# Designing a minibinder for the DUF3806 domain-containing protein of Virgisporangium aliadipatigenens

Target sequence: MGLFRRRRPGGSRFDRDAPAASTPNTHIQPVNDVERGWITEHLDHLLAVGVDVRDAEQLGAHYDTLLARWLGTPDRLRRDPNPDVNLIGLGLGAHLAGRTGLEWAVVSDEASTEIALYASLGDIMIYPTNAVAKRWVGHEIGFLPDFAEATVQTITHIQAAHRTGS

Starting binder sequence: MSRLRRIFLTYILPDGRILSGAIEVDDDGRRAVLRFRLFEPDGSVVVRVSVDIAVPGRSPEEILARAARALEREARR

Co-folded model of the target and the binder:
């Protein structure tokens, strides 16, 4: 069993905020039925608390409420934020998938195995739970609707350019 | 009881670094391999975390708790 360390140069190419292309050593496969069920359970929870993920304003408002509540709690009394971060992240992923046609996928390389959204047209990968985690750590209230819009616009641009340039 | 094969997790550490990856449980439920990357808050990759842990073949919740503790220990190294 080995642990190894690798430091990559900083840059937008490896930024998990933006759509990114795969590398040659990346293996991409669809999520399986158990994994899809796990995603669906999170979406069902969001719906049960009144959040329709097709509406970025509703999802964003829920994220803002969760983050503001957590920030308003003294540090030593704060509960683990990670369930909420993954809940909102899967909600964001479903929102983007519905608007862009990207599909849930398992993305693996020698280093890790992660859930993502993927489309072969444009070779686009997005990591929505990581994007939410980054904003949570940065205490960013209000980010989600603008982020979703910008992300959809970027995906649309990449795919349009890929069609005309093929 | 459902068997755990692969669980995806994004996990914010107390210090603000972010783990993203999967817990992969073997077919008999006795071992799990943690296949994660560790990120700075700005999203840059710091280190790959790969840990093999013994799990007792117990509940999914216990496996997740053991995995989280192992990831936190490795992230402090």
């Amino acid at each position: 069993m080995g642990l190894f360390r690798r430091r990559r140069p900083g840059g937008s190419r490896f930024d998990r905020d933006a759509p990114a292309a795969s590398t040659p050593n990346t293996h991409i496969q669809p999520v399986n039925d158990v994994e899809r069920g796990w995603i669906t359970e999170h979406l069902d929870h969001l719906l049960a608390v009144g959040v329709d993920v097709r509406d970025a304003e509703q999802l964003g408002a829920h994220y803002d409420t969760l983050l503001a509540r957590w920030l308003g709690t003294p540090d030593r009394l704060r509960r683990d934020p990670n369930p909420d971060v993954n809940l909102i992240g899967l909600g964001l992923g479903a929102h983007l998938a519905g608007r862009t046609g990207l599909e849930w996928a398992v993305v693996s390389d020698e280093a890790s195995t992660e859930i993502a959204l993927y489309a072969s047209l444009g070779d686009i990968m997005i990591y929505p739970t990581n994007a939410v985690a980054k904003r949570w750590v940065g205490h960013e209230i209000g980010f989600l609707p603008d982020f979703a819009e910008a992300t959809v616009q970027t995906i649309t641009h990449i795919q349009a350019a890929h069609r005309t340039g093929s | 009881m459902s068997r755990l094969r692969r669980i995806f997790l994004t996990y914010i550490l107390p210090d603000g670094r972010i783990l993203s990856g999967a817990i992969e449980v073997d077919d008999d439920g006795r071992r799990a391999v943690l296949r994660f990357r560790l990120f700075e808050p700005d999203g840059s990759v710091v280190v790959r975390v790969s840990v093999d842990i013994a799990v007792p073949g117990r509940s999914p919740e216990e496996i997740l708790a053991r995995a989280a503790r192992a990831l936190e220990r490795e992230a402090r190294r």

Every structure and outcome here is a computed prediction, with no laboratory measurement behind it.

## The strands around target Thr113

The F8L+A22Q candidate is compared with the starting design, and its predicted binding is worse. The binder's Phe8 lies against target Glu35, Trp38, Val106, Glu114 and Ile115; the smaller leucine gives up Trp38 and Glu114 while reaching Thr113. On the second strand, Gln22 lacks the backbone hydrogen bond that Ala22 makes with target Thr113. The binder also shifts, so either change could be responsible.

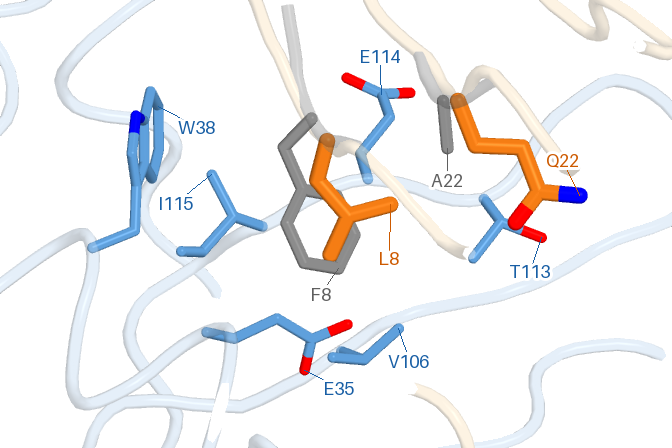
F8L+A22Q near target Trp38, Val106 and Thr113, with old side chains in gray, new ones in orange and target residues in blue. Dashes in these pictures mark polar contacts in a single prediction; the description keeps to bonds found in a majority of the models.

R35K+R37E is predicted to weaken the interaction. On the binder's third strand, Arg35 hydrogen-bonds to the target backbone at Asp109 and Ser112 and pairs with Thr113. Lysine, with fewer hydrogen-bond donors, only grazes this loop. Reversing the charge at binder position 37 gains a salt bridge with target Arg16, but loses the one with Asp109 and puts an acid near Glu114.

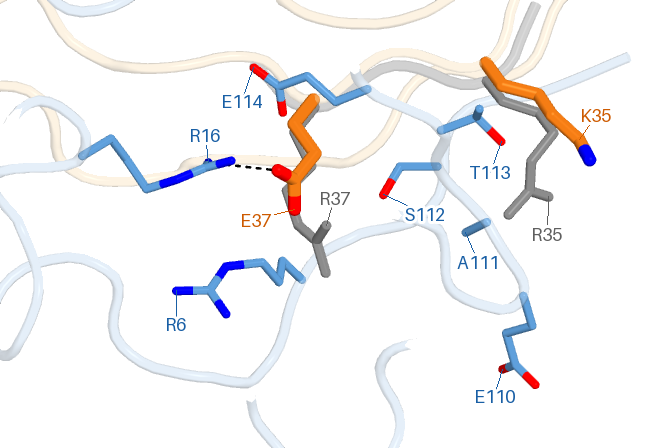
R35K+R37E beside target Arg16, Ser112, Thr113 and Glu114.

The modelled interaction of F8Y+R35E loses a great deal of strength against the starting design. The binder's Tyr8 keeps the phenylalanine's contacts and adds a hydrogen bond to target Glu35. Glutamate at binder position 35, however, loses all the arginine's hydrogen bonds. An acid facing an acidic loop is the likelier culprit, although neither change is tried alone.

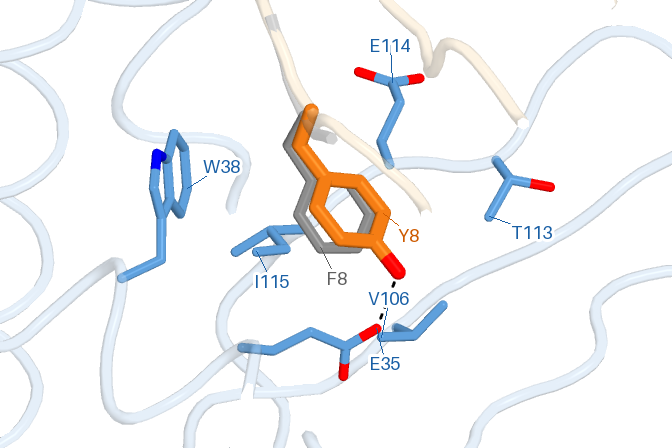
F8Y among target Glu35, Trp38, Val106, Glu114 and Ile115.

## The periphery and the face toward target Asn130

V47W+R77D is judged worse in predicted binding than the starting design. Neither binder position, 47 on the fourth strand or 77 at the chain's end, holds a steady target contact before or after. The contacts do not explain this result.

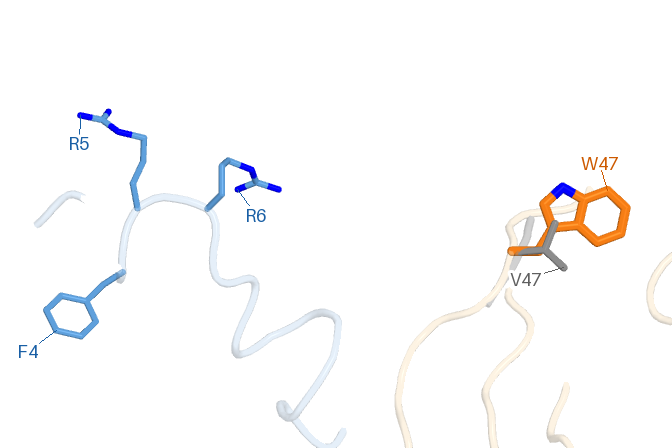
V47W with target Phe4, Arg5 and Arg6.

F39T+V46I is expected to weaken binding. The binder's Phe39 rests against target Arg16, where an aromatic ring can suit the flat, charged end of arginine. Threonine loses that contact and merely brushes target Asn130, while nearby binder Arg37 loses its salt bridge to Asp109. Binder position 46 makes no lasting contact with either side chain.

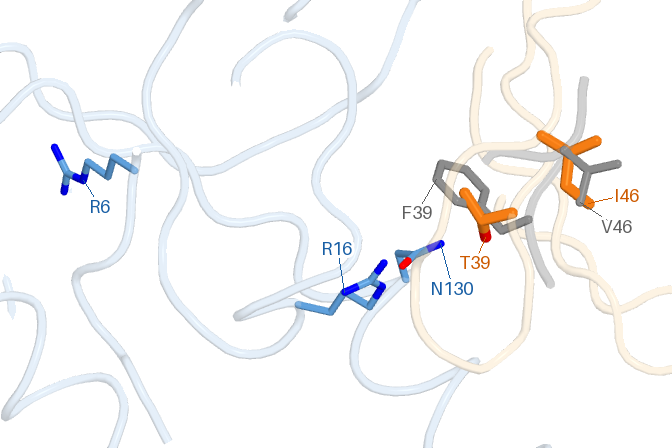
F39T+V46I with target Arg6, Arg16 and Asn130.

With T10N+R48W, the computed interaction loses strength. On the binder's first strand, Asn10 keeps a hydrogen bond to target Thr129 and adds one to Asn130, but loses Thr10's backbone bond to Asn86. Binder Ser20 also lets go of Asn130. On the fourth strand, tryptophan drops Arg48's hydrogen bond to the backbone of target Glu110. The new bonds apparently do not offset these losses, and the starting design remains the reference.

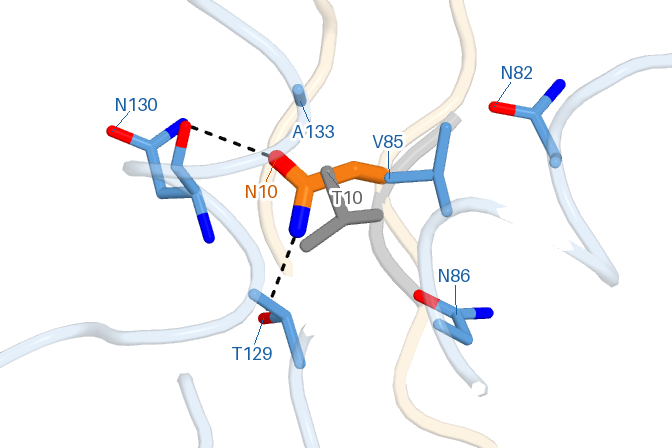
T10N among target Asn86, Thr129, Asn130 and Ala133.

## The target helices at Trp38 and Asn86

L9Y+P60R is compared with the starting design, and its predicted binding is better. The binder's Leu9 hardly reaches target Asn86, whereas the larger tyrosine lies against both Asn82 and Asn86. In the binder's helix, Pro60 has no steady target contact, but arginine reaches Trp38 and forms a salt bridge with Glu41. Both additions plausibly help. This becomes the best design so far, and both changes are carried forward.

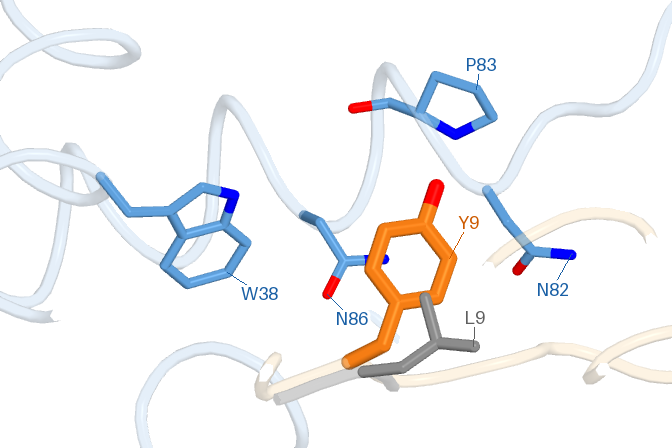
L9Y beside target Trp38, Asn82, Pro83 and Asn86.

## The edge near target Arg16 and Lys134

D15G+F39E is predicted to leave the interaction essentially as it is. Binder position 15, in a loop, has no stable contact either way. At binder position 39, glutamate replaces the ring's packing with salt bridges to target Arg16 and Lys134 and a hydrogen bond to Asn130. These may only compensate for what goes, including binder Glu24's bond to Thr113. The pair is not kept.

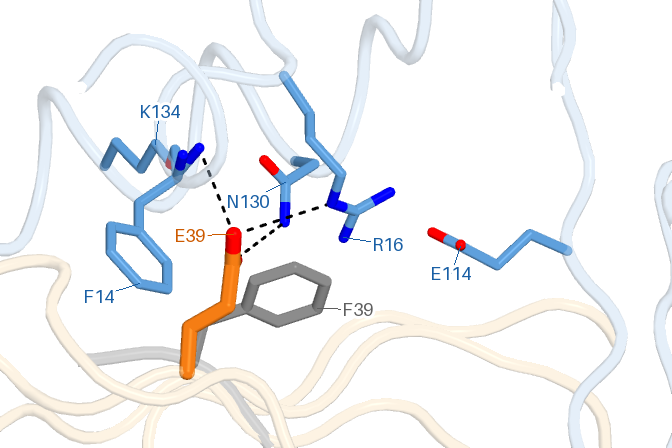
F39E with target Arg16, Asn130 and Lys134.

The modelled interaction of S2R+P41D keeps about the strength of the best design so far. Binder position 2 has no steady contact as serine or arginine. The binder's loop residue Pro41 only skims target Lys134 and Val137, and aspartate loses even that. Little seems to depend on these side chains, and neither change is adopted.

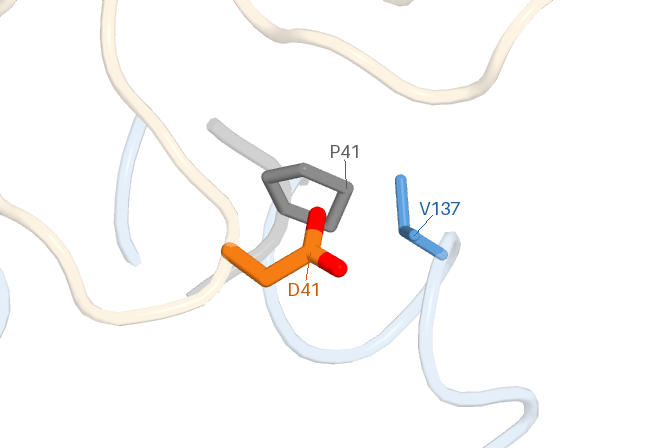
P41D with target Val137.

## The face between target Thr113 and Val137

S20Y+G21E is judged far worse in predicted binding than the best design so far. On the binder's second strand, Ser20 hydrogen-bonds to target Asn130, while the bulky tyrosine lies against Glu114 instead. Binder Gly21 lightly touches target Thr113 and Glu114, but glutamate holds no contact. The binder shifts, and its Glu24 and Arg35 lose hydrogen bonds to the target. Crowding, or repulsion from Glu114, could explain this.

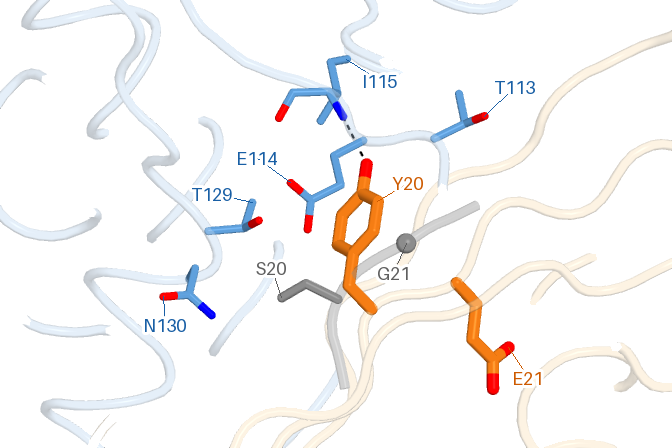
S20Y+G21E near target Thr113, Glu114 and Asn130.

I12S+V46D is expected to leave binding about the same. The binder's Ile12 sits in a hydrophobic patch of target Val85, Ala133, Trp136 and Val137. Serine gives up all that packing but retains the backbone hydrogen bond to Asn82, which suggests the side chain is dispensable. Binder position 46 loses only faint contacts with target Arg5, Arg6 and Arg8. Neither change is retained.

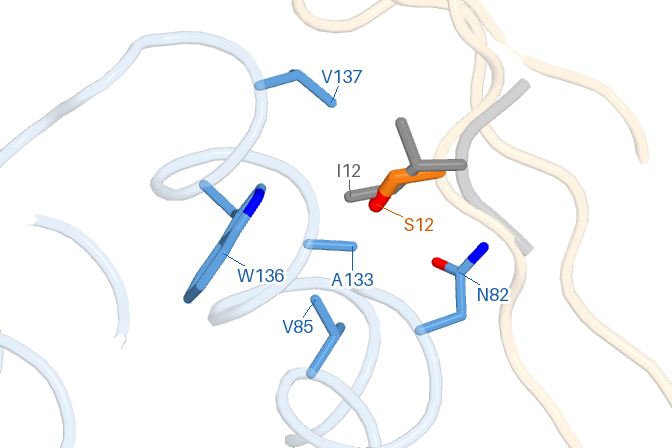
I12S facing target Asn82, Val85, Ala133, Trp136 and Val137.

## The loops facing target Phe14 and Arg16

The computed interaction of V45P+L64I gains strength over the best design so far. In a binder loop, Val45 has no steady contact, whereas proline sits against target Phe14. Proline stacks well with aromatic rings and may also stiffen the loop. In the binder's helix, Ile64 just reaches target Trp38, which leucine does not. The proline contact is the more obvious explanation, but it is not isolated. Both changes join L9Y+P60R in the best design so far.

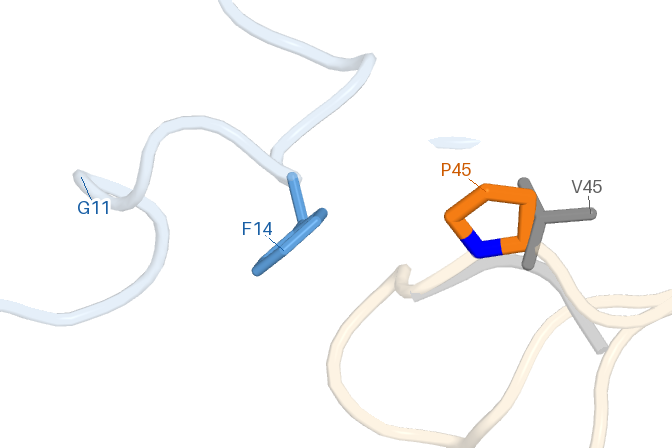
V45P beside target Gly11 and Phe14.

F39Y+G43L is judged equivalent in predicted binding to this updated design. The binder's Tyr39 stays against target Arg16 and adds hydrogen bonds to it and to Glu114. Leucine at binder loop position 43 turns glycine's slight contacts into packing with target Arg16, Asp17, Asn130 and Lys134. The contacts do not show why these additions bring no gain, and the changes are left out.

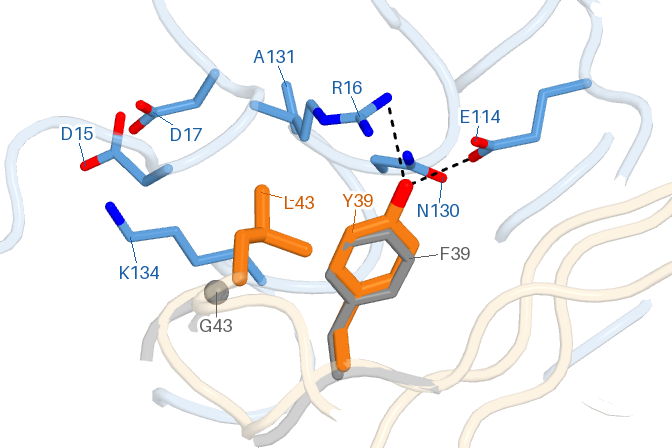
F39Y+G43L among target Arg16, Asp17, Glu114, Asn130 and Lys134.

## Along the binder's first strand

R6M+F39I is predicted to weaken the interaction. The binder's Arg6 forms a salt bridge with target Glu35 and lies against Val106; uncharged methionine loses both and touches Thr113 instead. Binder Ile39 still meets target Arg16, though without a ring. The lost salt bridge is a plausible cause, but binder Tyr9 and Arg48 also lose contacts.

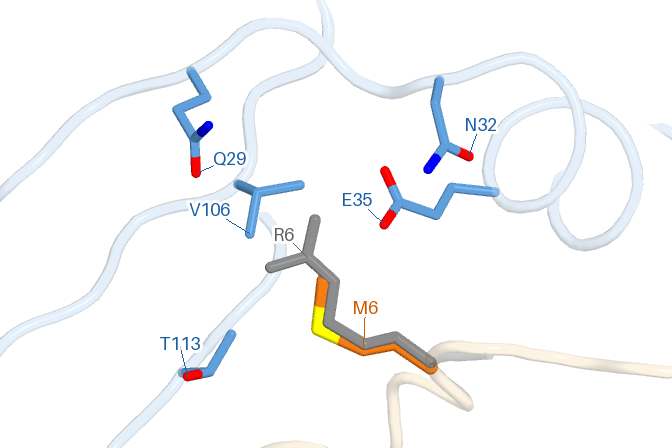
R6M near target Glu35, Val106 and Thr113.

With R5E+Y11F, the modelled interaction holds the strength of the best design so far. The binder's Arg5 only brushes target Val34, and glutamate makes no steady contact. Binder position 11 grazes target Asn82 with or without its hydroxyl. Both positions appear marginal, and the changes are not taken up.

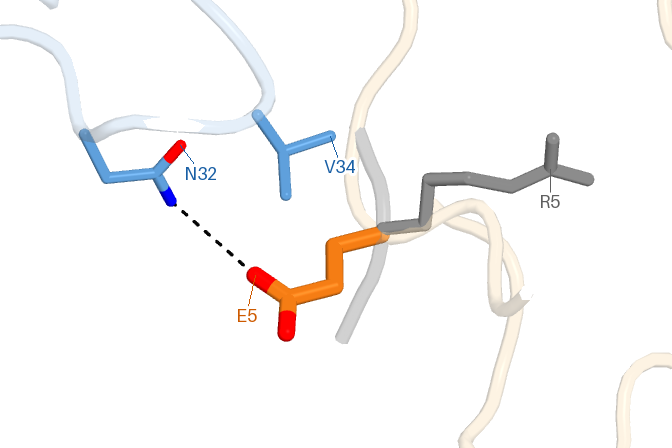
R5E with target Asn32 and Val34.

I12F+D42Y is judged worse in predicted binding than the best design so far. The binder's Phe12 reaches target Pro81 and Val85 but loses Trp136 and the backbone bond to Asn82, while binder residues 7 to 9 rearrange against Trp38. Since serine is tolerated here, the ring may be displacing the strand. Binder Tyr42 also replaces a faint contact with target Lys134 by packing against Arg16 and Gly138, so it may share responsibility.

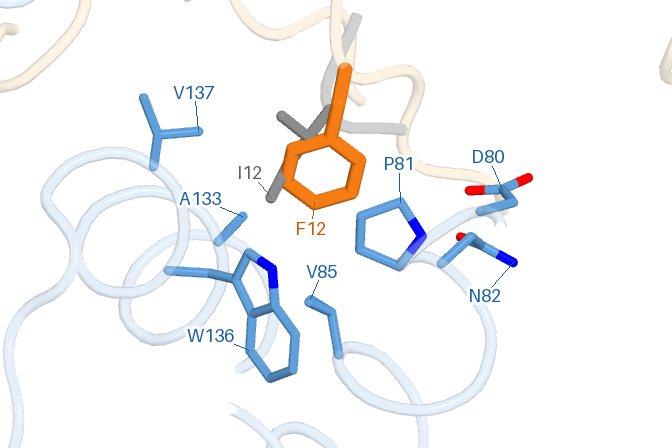
I12F among target Pro81, Asn82, Val85, Trp136 and Val137.

## What the target wants from a binder

The best design overall carries L9Y+V45P+P60R+L64I. It is predicted to bind better than the start, with a confidently modelled interface.

Final binder sequence: MSRLRRIFYTYILPDGRILSGAIEVDDDGRRAVLRFRLFEPDGSPVVRVSVDIAVPGRSREEIIARAARALEREARR

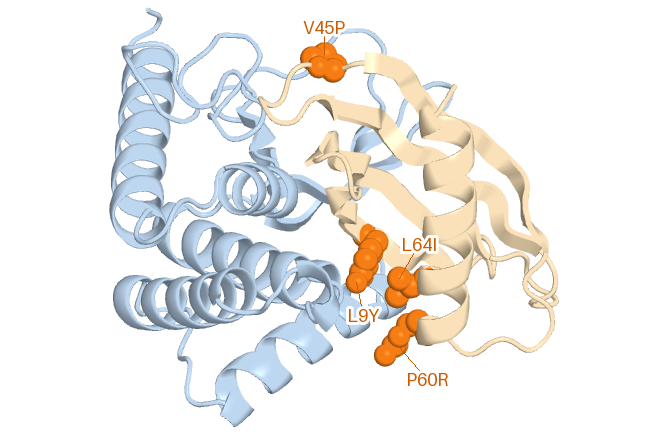
The whole final complex, with the target in pale blue, the binder in pale orange and side chains that differ from the start as orange spheres.

The predictions favor a binder whose sheet keeps its backbone hydrogen bonds: positions 8, 10 and 12 to target Trp38, Asn86 and Asn82, and positions 22 and 35 to Thr113. They favor arginines at binder positions 35, 37 and 48 facing the target's acidic Asp109 and Glu110 loop, and at 6 and 60 facing Glu35 and Glu41. Binder position 8 appears to suit an aromatic ring, 10 threonine, and 20 to 22 small residues. Tyr9 against target Asn82 and Asn86, and Pro45 against Phe14, extend the interface, with Ile64 at its margin. Because every change comes in a pair, these individual preferences are inferences.

The predictions disfavor replacing binder Arg35, especially with an acid, enlarging positions 20 to 22, and placing a large ring at 12, where serine is tolerated. Binder position 39 accepts phenylalanine, tyrosine or glutamate, while candidates with threonine or isoleucine there fare worse. Adding contacts around target Arg16 and Lys134 brings no predicted gain.